Variants of a nanobody against an Acinetobacter baumannii integrase

The target is a site-specific integrase from Acinetobacter baumannii.

Target sequence: MLDREILLKKWLDEYLLANKSNETIYTLKNSLNLFFEYTNLALEEIEASDIRTFIAYRAQNGVGVSPLKKNISAIRTFFHYLTKEKLI

Starting nanobody, numbered sequentially along the chain: QWQLVESGGGLVQAGGSLRLSCTASGFTISKYALGWYRQTAGNEREWVAAINPNGNLLYADSVKGRFTISRDNAKNTVYLQMNSLKPEDTAVYYCAANRKGRPFPESPWDYWGQGTPVTVSS

The predicted pose of the binder on its target:
């Protein structure tokens, strides 16, 4: 089982080293923390449908289109990183 | 041997309330997503509500604000509190469970109950 908090930190550190703004890093971190609060599925078990359902849950709770697009983008970028780095 | 057994259905006047229960045997619901579906004559089952293991609740638009899904892991039971009932809520209600904890309508639900009929009269 992969430690999702350690891998999240590793990913966000890439942005820090690339001199990205604190606002950018905070937005990415917040999106992933919200997703991790939503589900306890292991990172290797998560499928695209799990992301869509999380977004549907947030939409049902009144979250608008623009924040939802940021959530989707952040989550997909994190999983692309994990795949590219062969961490999953 | 796995079972889901619904109860609490019946006849109720429009504007009234019912509480449906669904008790599991042969498995522990704590790590499952639980859902409620309903079916009217001549139609496919319609997703109504779901709860994931983390307590996140999802509702169909037609019932949001009137129905509340909840669960009691100690009693191995999931509930559907149905308030402000309308004649169009008349259906056979089914509970379902997903072992992966996926609460969405298109997920493959592993276990299904036999159903409990609800009739809402004008």
């Amino acid at each position: 089982m992969l430690d999702r908090e350690i891998l999240l930190k590793k990913w966000l550190d890439e942005y820090l080293l690339a001199n990205k703004s604190n606002e950018t890093i905070y937005t990415l971190k917040n999106s992933l923390n919200l997703f991790f609060e939503y589900t306890n599925l292991a990172l290797e078990e998560i499928e695209a449908s799990d992301i869509r359902t999380f977004i549907a849950y947030r939409a049902q709770n009144g979250v608008g289109v623009s924040p939802l697009k940021k959530n989707i983008s952040a989550i997909r970028t994190f999983f692309h990183y994990l795949t590219k780095e062969k961490l999953i | 041997q796995w079972q889901l057994v619904e109860s609490g259905g019946g006849l109720v006047q429009a504007g009234g309330s019912l509480r449906l229960s669904c008790t599991a045997s042969g498995f522990t619901i704590s790590k499952y997503a639980l859902g409620w579906y309903r079916q009217t004559a001549g139609n496919e089952r319609e997703w109504v509500a779901a709860i994931n293991p983390n307590g996140n609740l999802l509702y169909a638009d037609s019932v949001k604000g009137r129905f509340t899904i909840s669960r009691d892991n100690a009693k191995n039971t999931v509930y559907l509190q149905m308030n402000s009932l309308k004649p169009e809520d008349t259906a056979v209600y089914y509970c379902a469970a997903n072992r992966k904890g996926r609460p969405f309508p298109e997920s493959p639900w592993d276990y299904w109950g036999q159903g409990t009929p609800v009739t809402v009269s004008s």

All structures here are computed models, so every effect on binding is a prediction, not a measurement.

The first design carries L57T in the nanobody's CDR2 and ranks about level with the start. Leucine and threonine both only graze target Y57 and Q60, so there is probably little at stake. The starting sequence remains the working design.

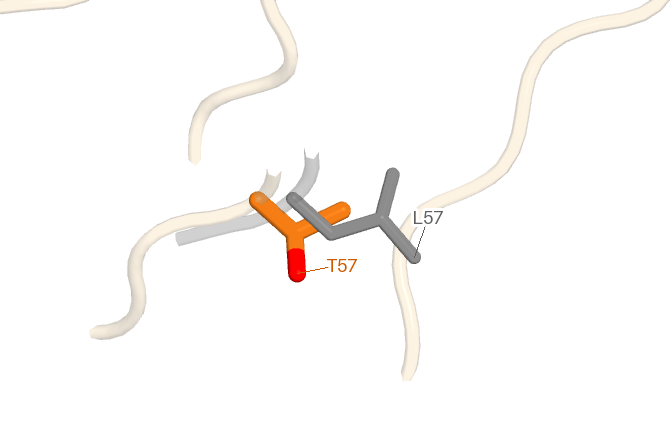
L57T, with the old side chain gray and the new one orange; target residues, blue in close-ups, are too distant to appear here. The close-ups each come from a single predicted structure, whose polar contacts are dashed; the discussion ignores those that don't recur across predictions.

With N56Y, also in CDR2, predicted affinity rises. The asparagine lies against target Y38 and Y57 and hydrogen-bonds to the latter. Tyrosine gives up that bond but rests on both residues and reaches target E37, suggesting that broad aromatic packing is worth more here. Elsewhere, binder N54 trades packing on target Y38 for a hydrogen bond to its backbone, and binder K100 gains a salt bridge to target E45. The swap is kept.

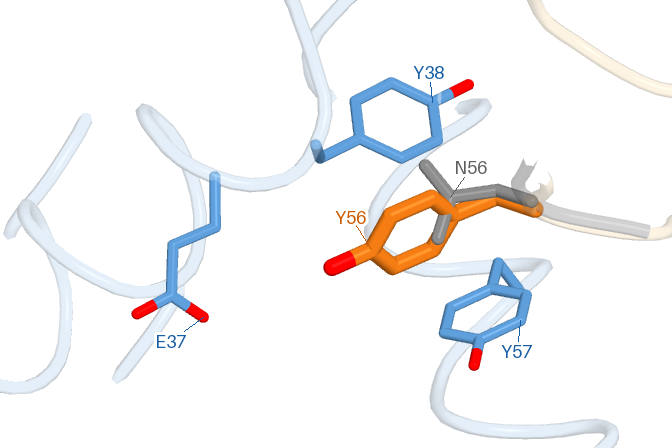
N56Y beside target E37, Y38 and Y57.

P103I in CDR3 leaves predicted binding essentially unchanged. Isoleucine sits against target T53 just as proline does. New packing of binder L58 on target Q60 and binder K100 on target L41 brings no clear benefit, and proline stays.

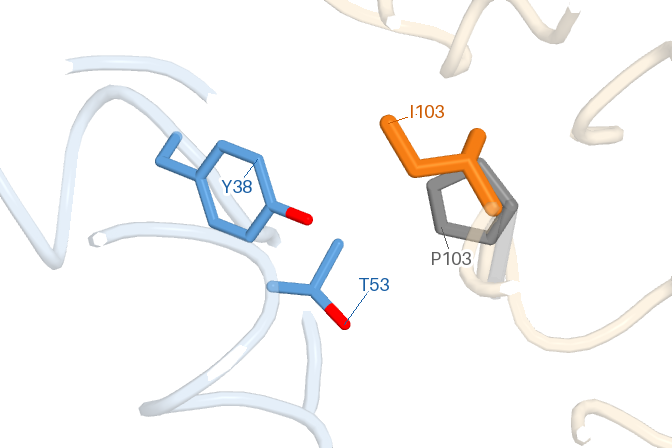
P103I with target Y38 and T53.

The paired swap Y59F/F104Y is computed to be favorable and enters the working design. Binder residue 59, in CDR2, still hydrogen-bonds to target Q60 through its backbone, and the CDR3 ring at 104 still covers target S49 and T53. One ring loses a hydroxyl and the other gains one, but the contacts do not explain the improvement, and neither swap can be credited alone.

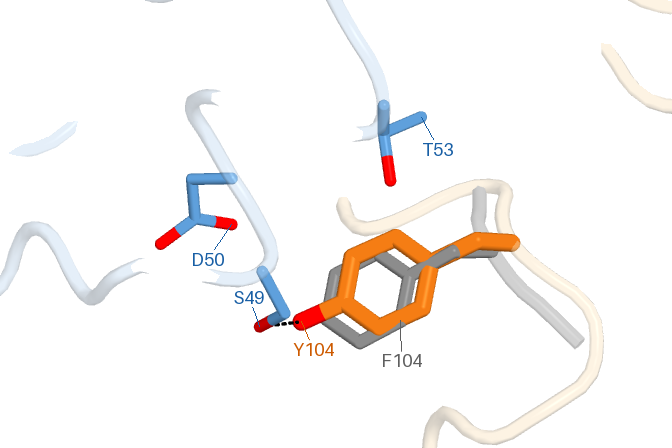
F104Y near target S49, D50 and T53.

F59L scores below the working design and is dropped. The backbone bond to target Q60 survives, so the interface offers no explanation. Perhaps the ring helps support the nanobody's own structure.

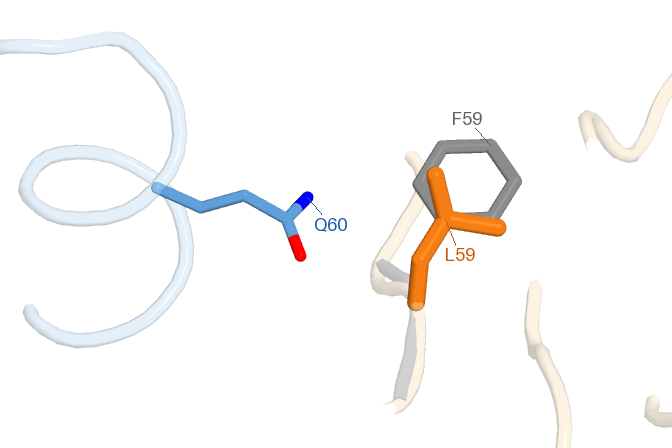
F59L alongside target Q60.

L57I makes no appreciable difference to the ranking, and leucine is retained. Like threonine earlier, isoleucine only brushes target Y57 and Q60, which fits a position on the fringe of the interface.

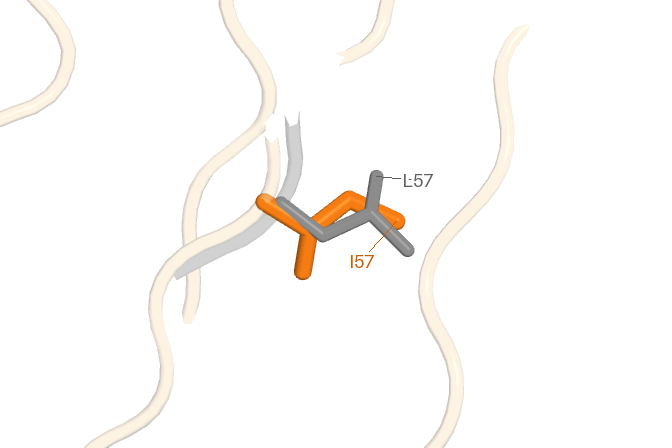
L57I, with no target residue near enough to be drawn.

The reversal Y56N ranks far worse. Asparagine recovers its hydrogen bond to target Y57 but no longer reaches target E37, and binder N54 loses its bond to the backbone of target Y38. This supports the idea that the larger ring both covers more surface and helps seat the loop. Tyrosine stays.

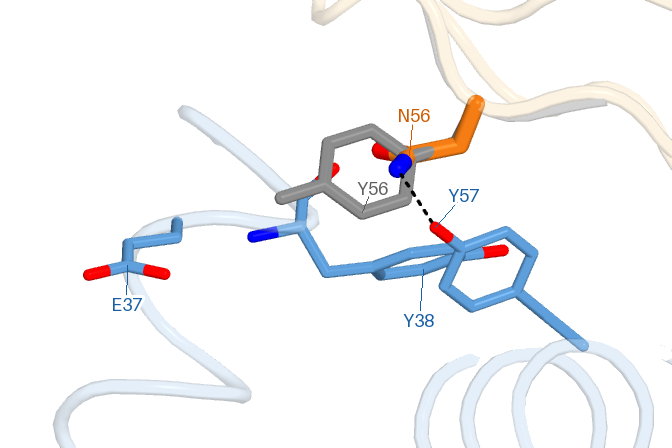
Y56N against target E37, Y38 and Y57.

With R102L/P103N, predicted affinity falls sharply, and the nanobody can no longer be placed reliably on the target. In the working design, binder R102 lies along target L41 and D50, hydrogen-bonds to the E45 backbone and forms salt bridges with E47 and D50, while binder P103 rests on target T53. Leucine cannot supply those polar interactions, which is a likely cause, though the asparagine may contribute. Neither swap is kept.

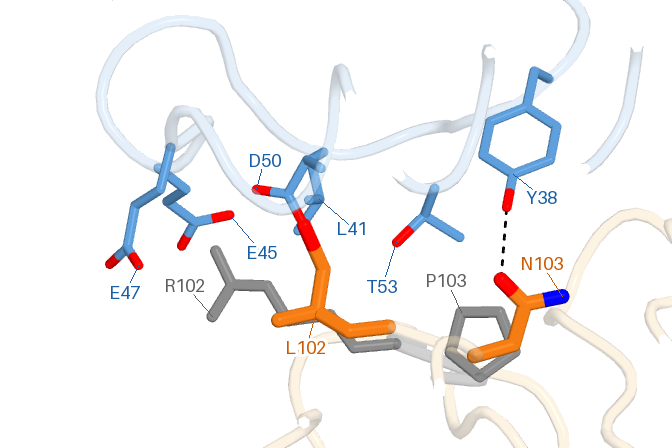
R102L/P103N among target Y38, L41, E45, E47, D50 and T53.

N54Q/F59H is computed to be strongly unfavorable and is discarded. Binder N54 hydrogen-bonds to target N40 and to the backbone of E37 and Y38, where a helix runs into a loop. Glutamine, one methylene longer, merely leans on target Y38 and T39. Histidine at 59 preserves the backbone bond to target Q60. The lost hydrogen bonds are the obvious suspect, but position 59 has already shown sensitivity without any change in contacts.

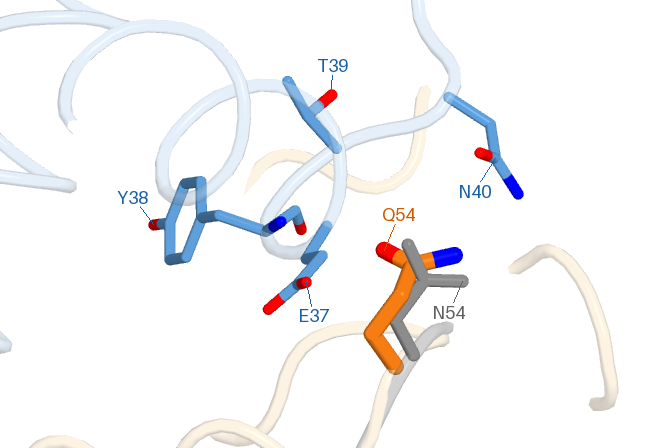
N54Q with target E37, Y38, T39 and N40.

P103W scores far below the working design. Tryptophan keeps the contact with target T53 and adds packing and a hydrogen bond to target Y38, while binder L58 picks up target Q60. These gains do not account for the result. Since isoleucine is tolerated, the trouble may be tryptophan's bulk more than the loss of proline's rigidity. Proline remains.

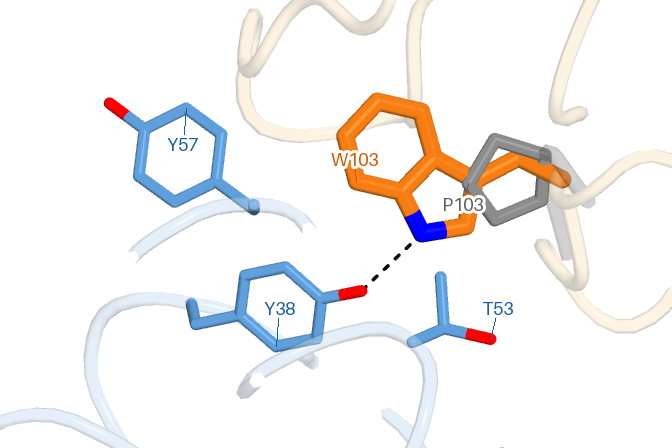
P103W next to target Y38, T53 and Y57.

N52G/R102M is predicted to diminish binding greatly, and the model finds no dependable arrangement for the complex. Glycine removes the CDR2 amide that bonds to the backbone of target Y38, while methionine offers much of arginine's length but no charge for target E47 and D50. Either loss could matter, and the pair is set aside.

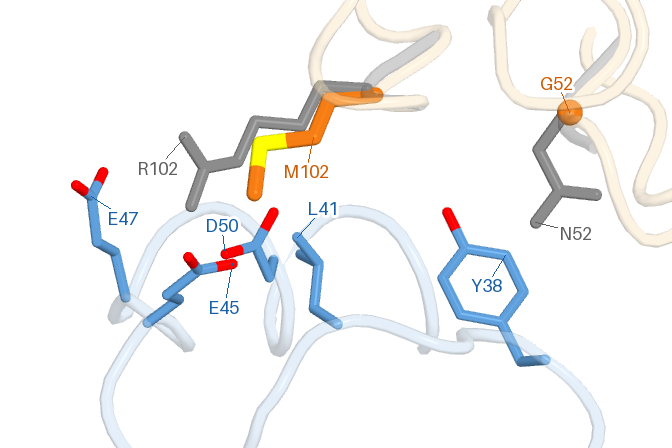
N52G/R102M laid onto the earlier design's pose, with target Y38, L41, E45, E47 and D50.

R102Y on its own ranks far worse, again leaving the binding mode uncertain. Replacing the arginine is thus enough to do the damage, presumably because a neutral ring cannot pair with the carboxylates of target E47 and D50. Arginine stays.

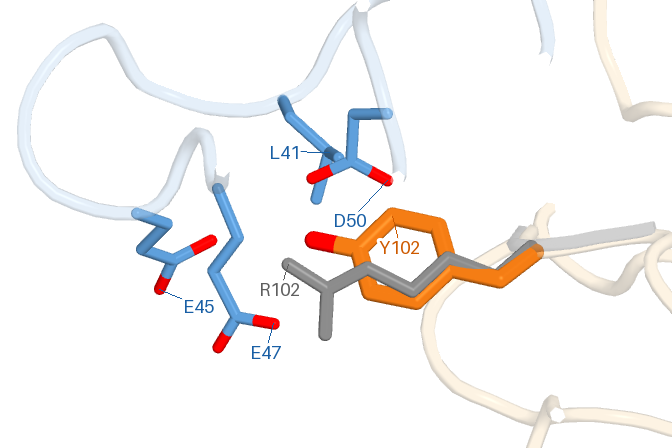
R102Y superimposed on the earlier design's pose, with target L41, E45, E47 and D50.

Y104G is predicted to boost binding and is carried forward. Tyrosine covers target S49 and T53, whereas glycine scarcely reaches T53. However, binder E106 now settles against target S49 and forms a salt bridge with target R52. Removing the ring plausibly gives CDR3 the room or flexibility to bring that glutamate up to the helix.

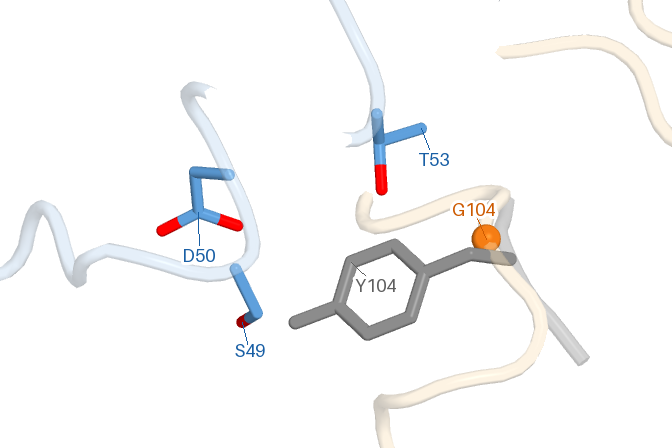
Y104G beside target S49, D50 and T53.

With R102V, predicted affinity falls steeply. Valine still touches target L41 and D50 but loses the bond to the E45 backbone and the salt bridges to E47 and D50. Binder K100 leaves target E45 to pair with those acids, yet apparently cannot stand in for arginine. The working design is unchanged.

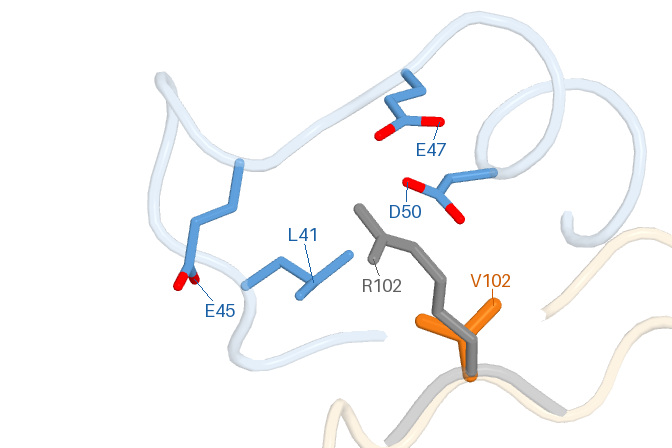
R102V with target L41, E45, E47 and D50.

L57A/F59Y ranks worse and is not adopted. Alanine remains marginal to target Y57 and Q60, and tyrosine keeps the backbone bond to Q60. Binder L58, between the swaps, shifts from target T53 to A56, and binder K100 loses its salt bridge with target E45. The cost may therefore be indirect, and it cannot be assigned to either swap.

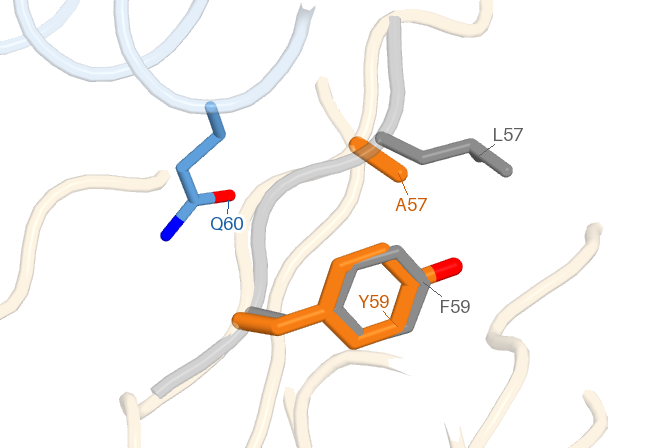
L57A/F59Y near target Q60.

Y56I/L57A is computed to be unfavorable. Isoleucine holds on to target Y38 and Y57 but misses E37, while alanine again only skims the target. Binder L58 gains contact with target A56, and binder P103 comes away from target T53. Reduced coverage at 56 would fit the earlier designs, but L57A is never tried alone and may share the blame. Both swaps are left out.

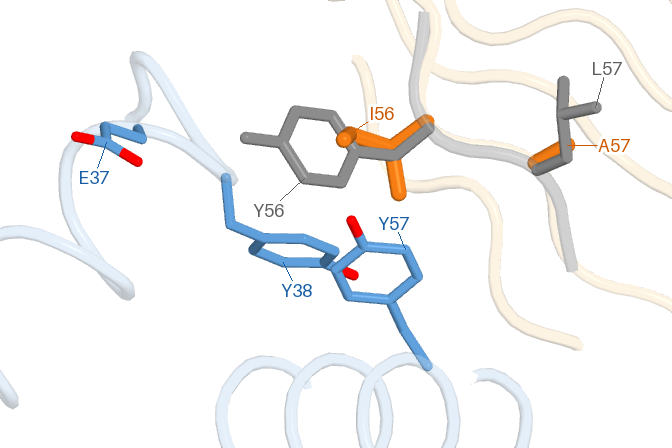
Y56I/L57A with target E37, Y38 and Y57.

The best design overall carries N56Y/Y59F/F104G relative to the start, ranks far above it, and has a confidently modeled interface.

Final sequence: QWQLVESGGGLVQAGGSLRLSCTASGFTISKYALGWYRQTAGNEREWVAAINPNGYLLFADSVKGRFTISRDNAKNTVYLQMNSLKPEDTAVYYCAANRKGRPGPESPWDYWGQGTPVTVSS

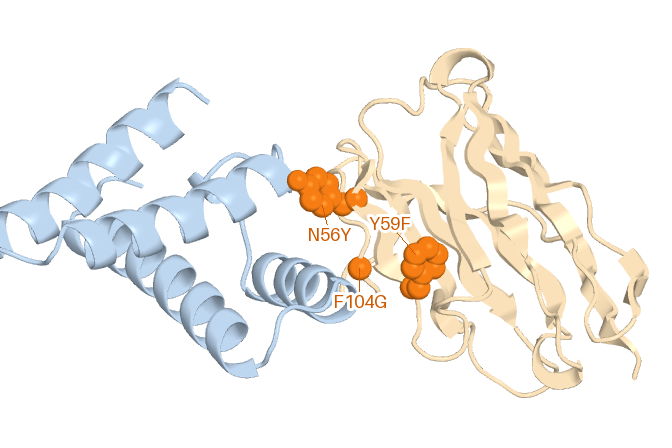
The whole final complex, with the target pale blue, the binder pale orange and side chains that differ from the start as orange spheres.

For this target, the predictions favor an arginine at binder position 102, facing the acidic patch of target E45, E47 and D50. Every design that replaces it ranks far worse. Binder K100 and E106 extend the charge pairing to target E45 and R52, respectively, and glycine at 104 appears to let the latter pair form.

In CDR2, the models prefer tyrosine at 56, spread across target E37, Y38 and Y57. The short amides of binder N52 and N54 bond to the target backbone nearby, though neither is varied alone. Binder L58 lies on target T53 and Y57, while the backbone of binder F59 and framework residue K64 hold target Q60.

Binder position 57 accepts leucine, isoleucine or threonine, and 103 accepts proline or isoleucine. The predictions argue against an uncharged residue at 102, tryptophan at 103, leucine in place of phenylalanine at 59, and giving up the ring at 56.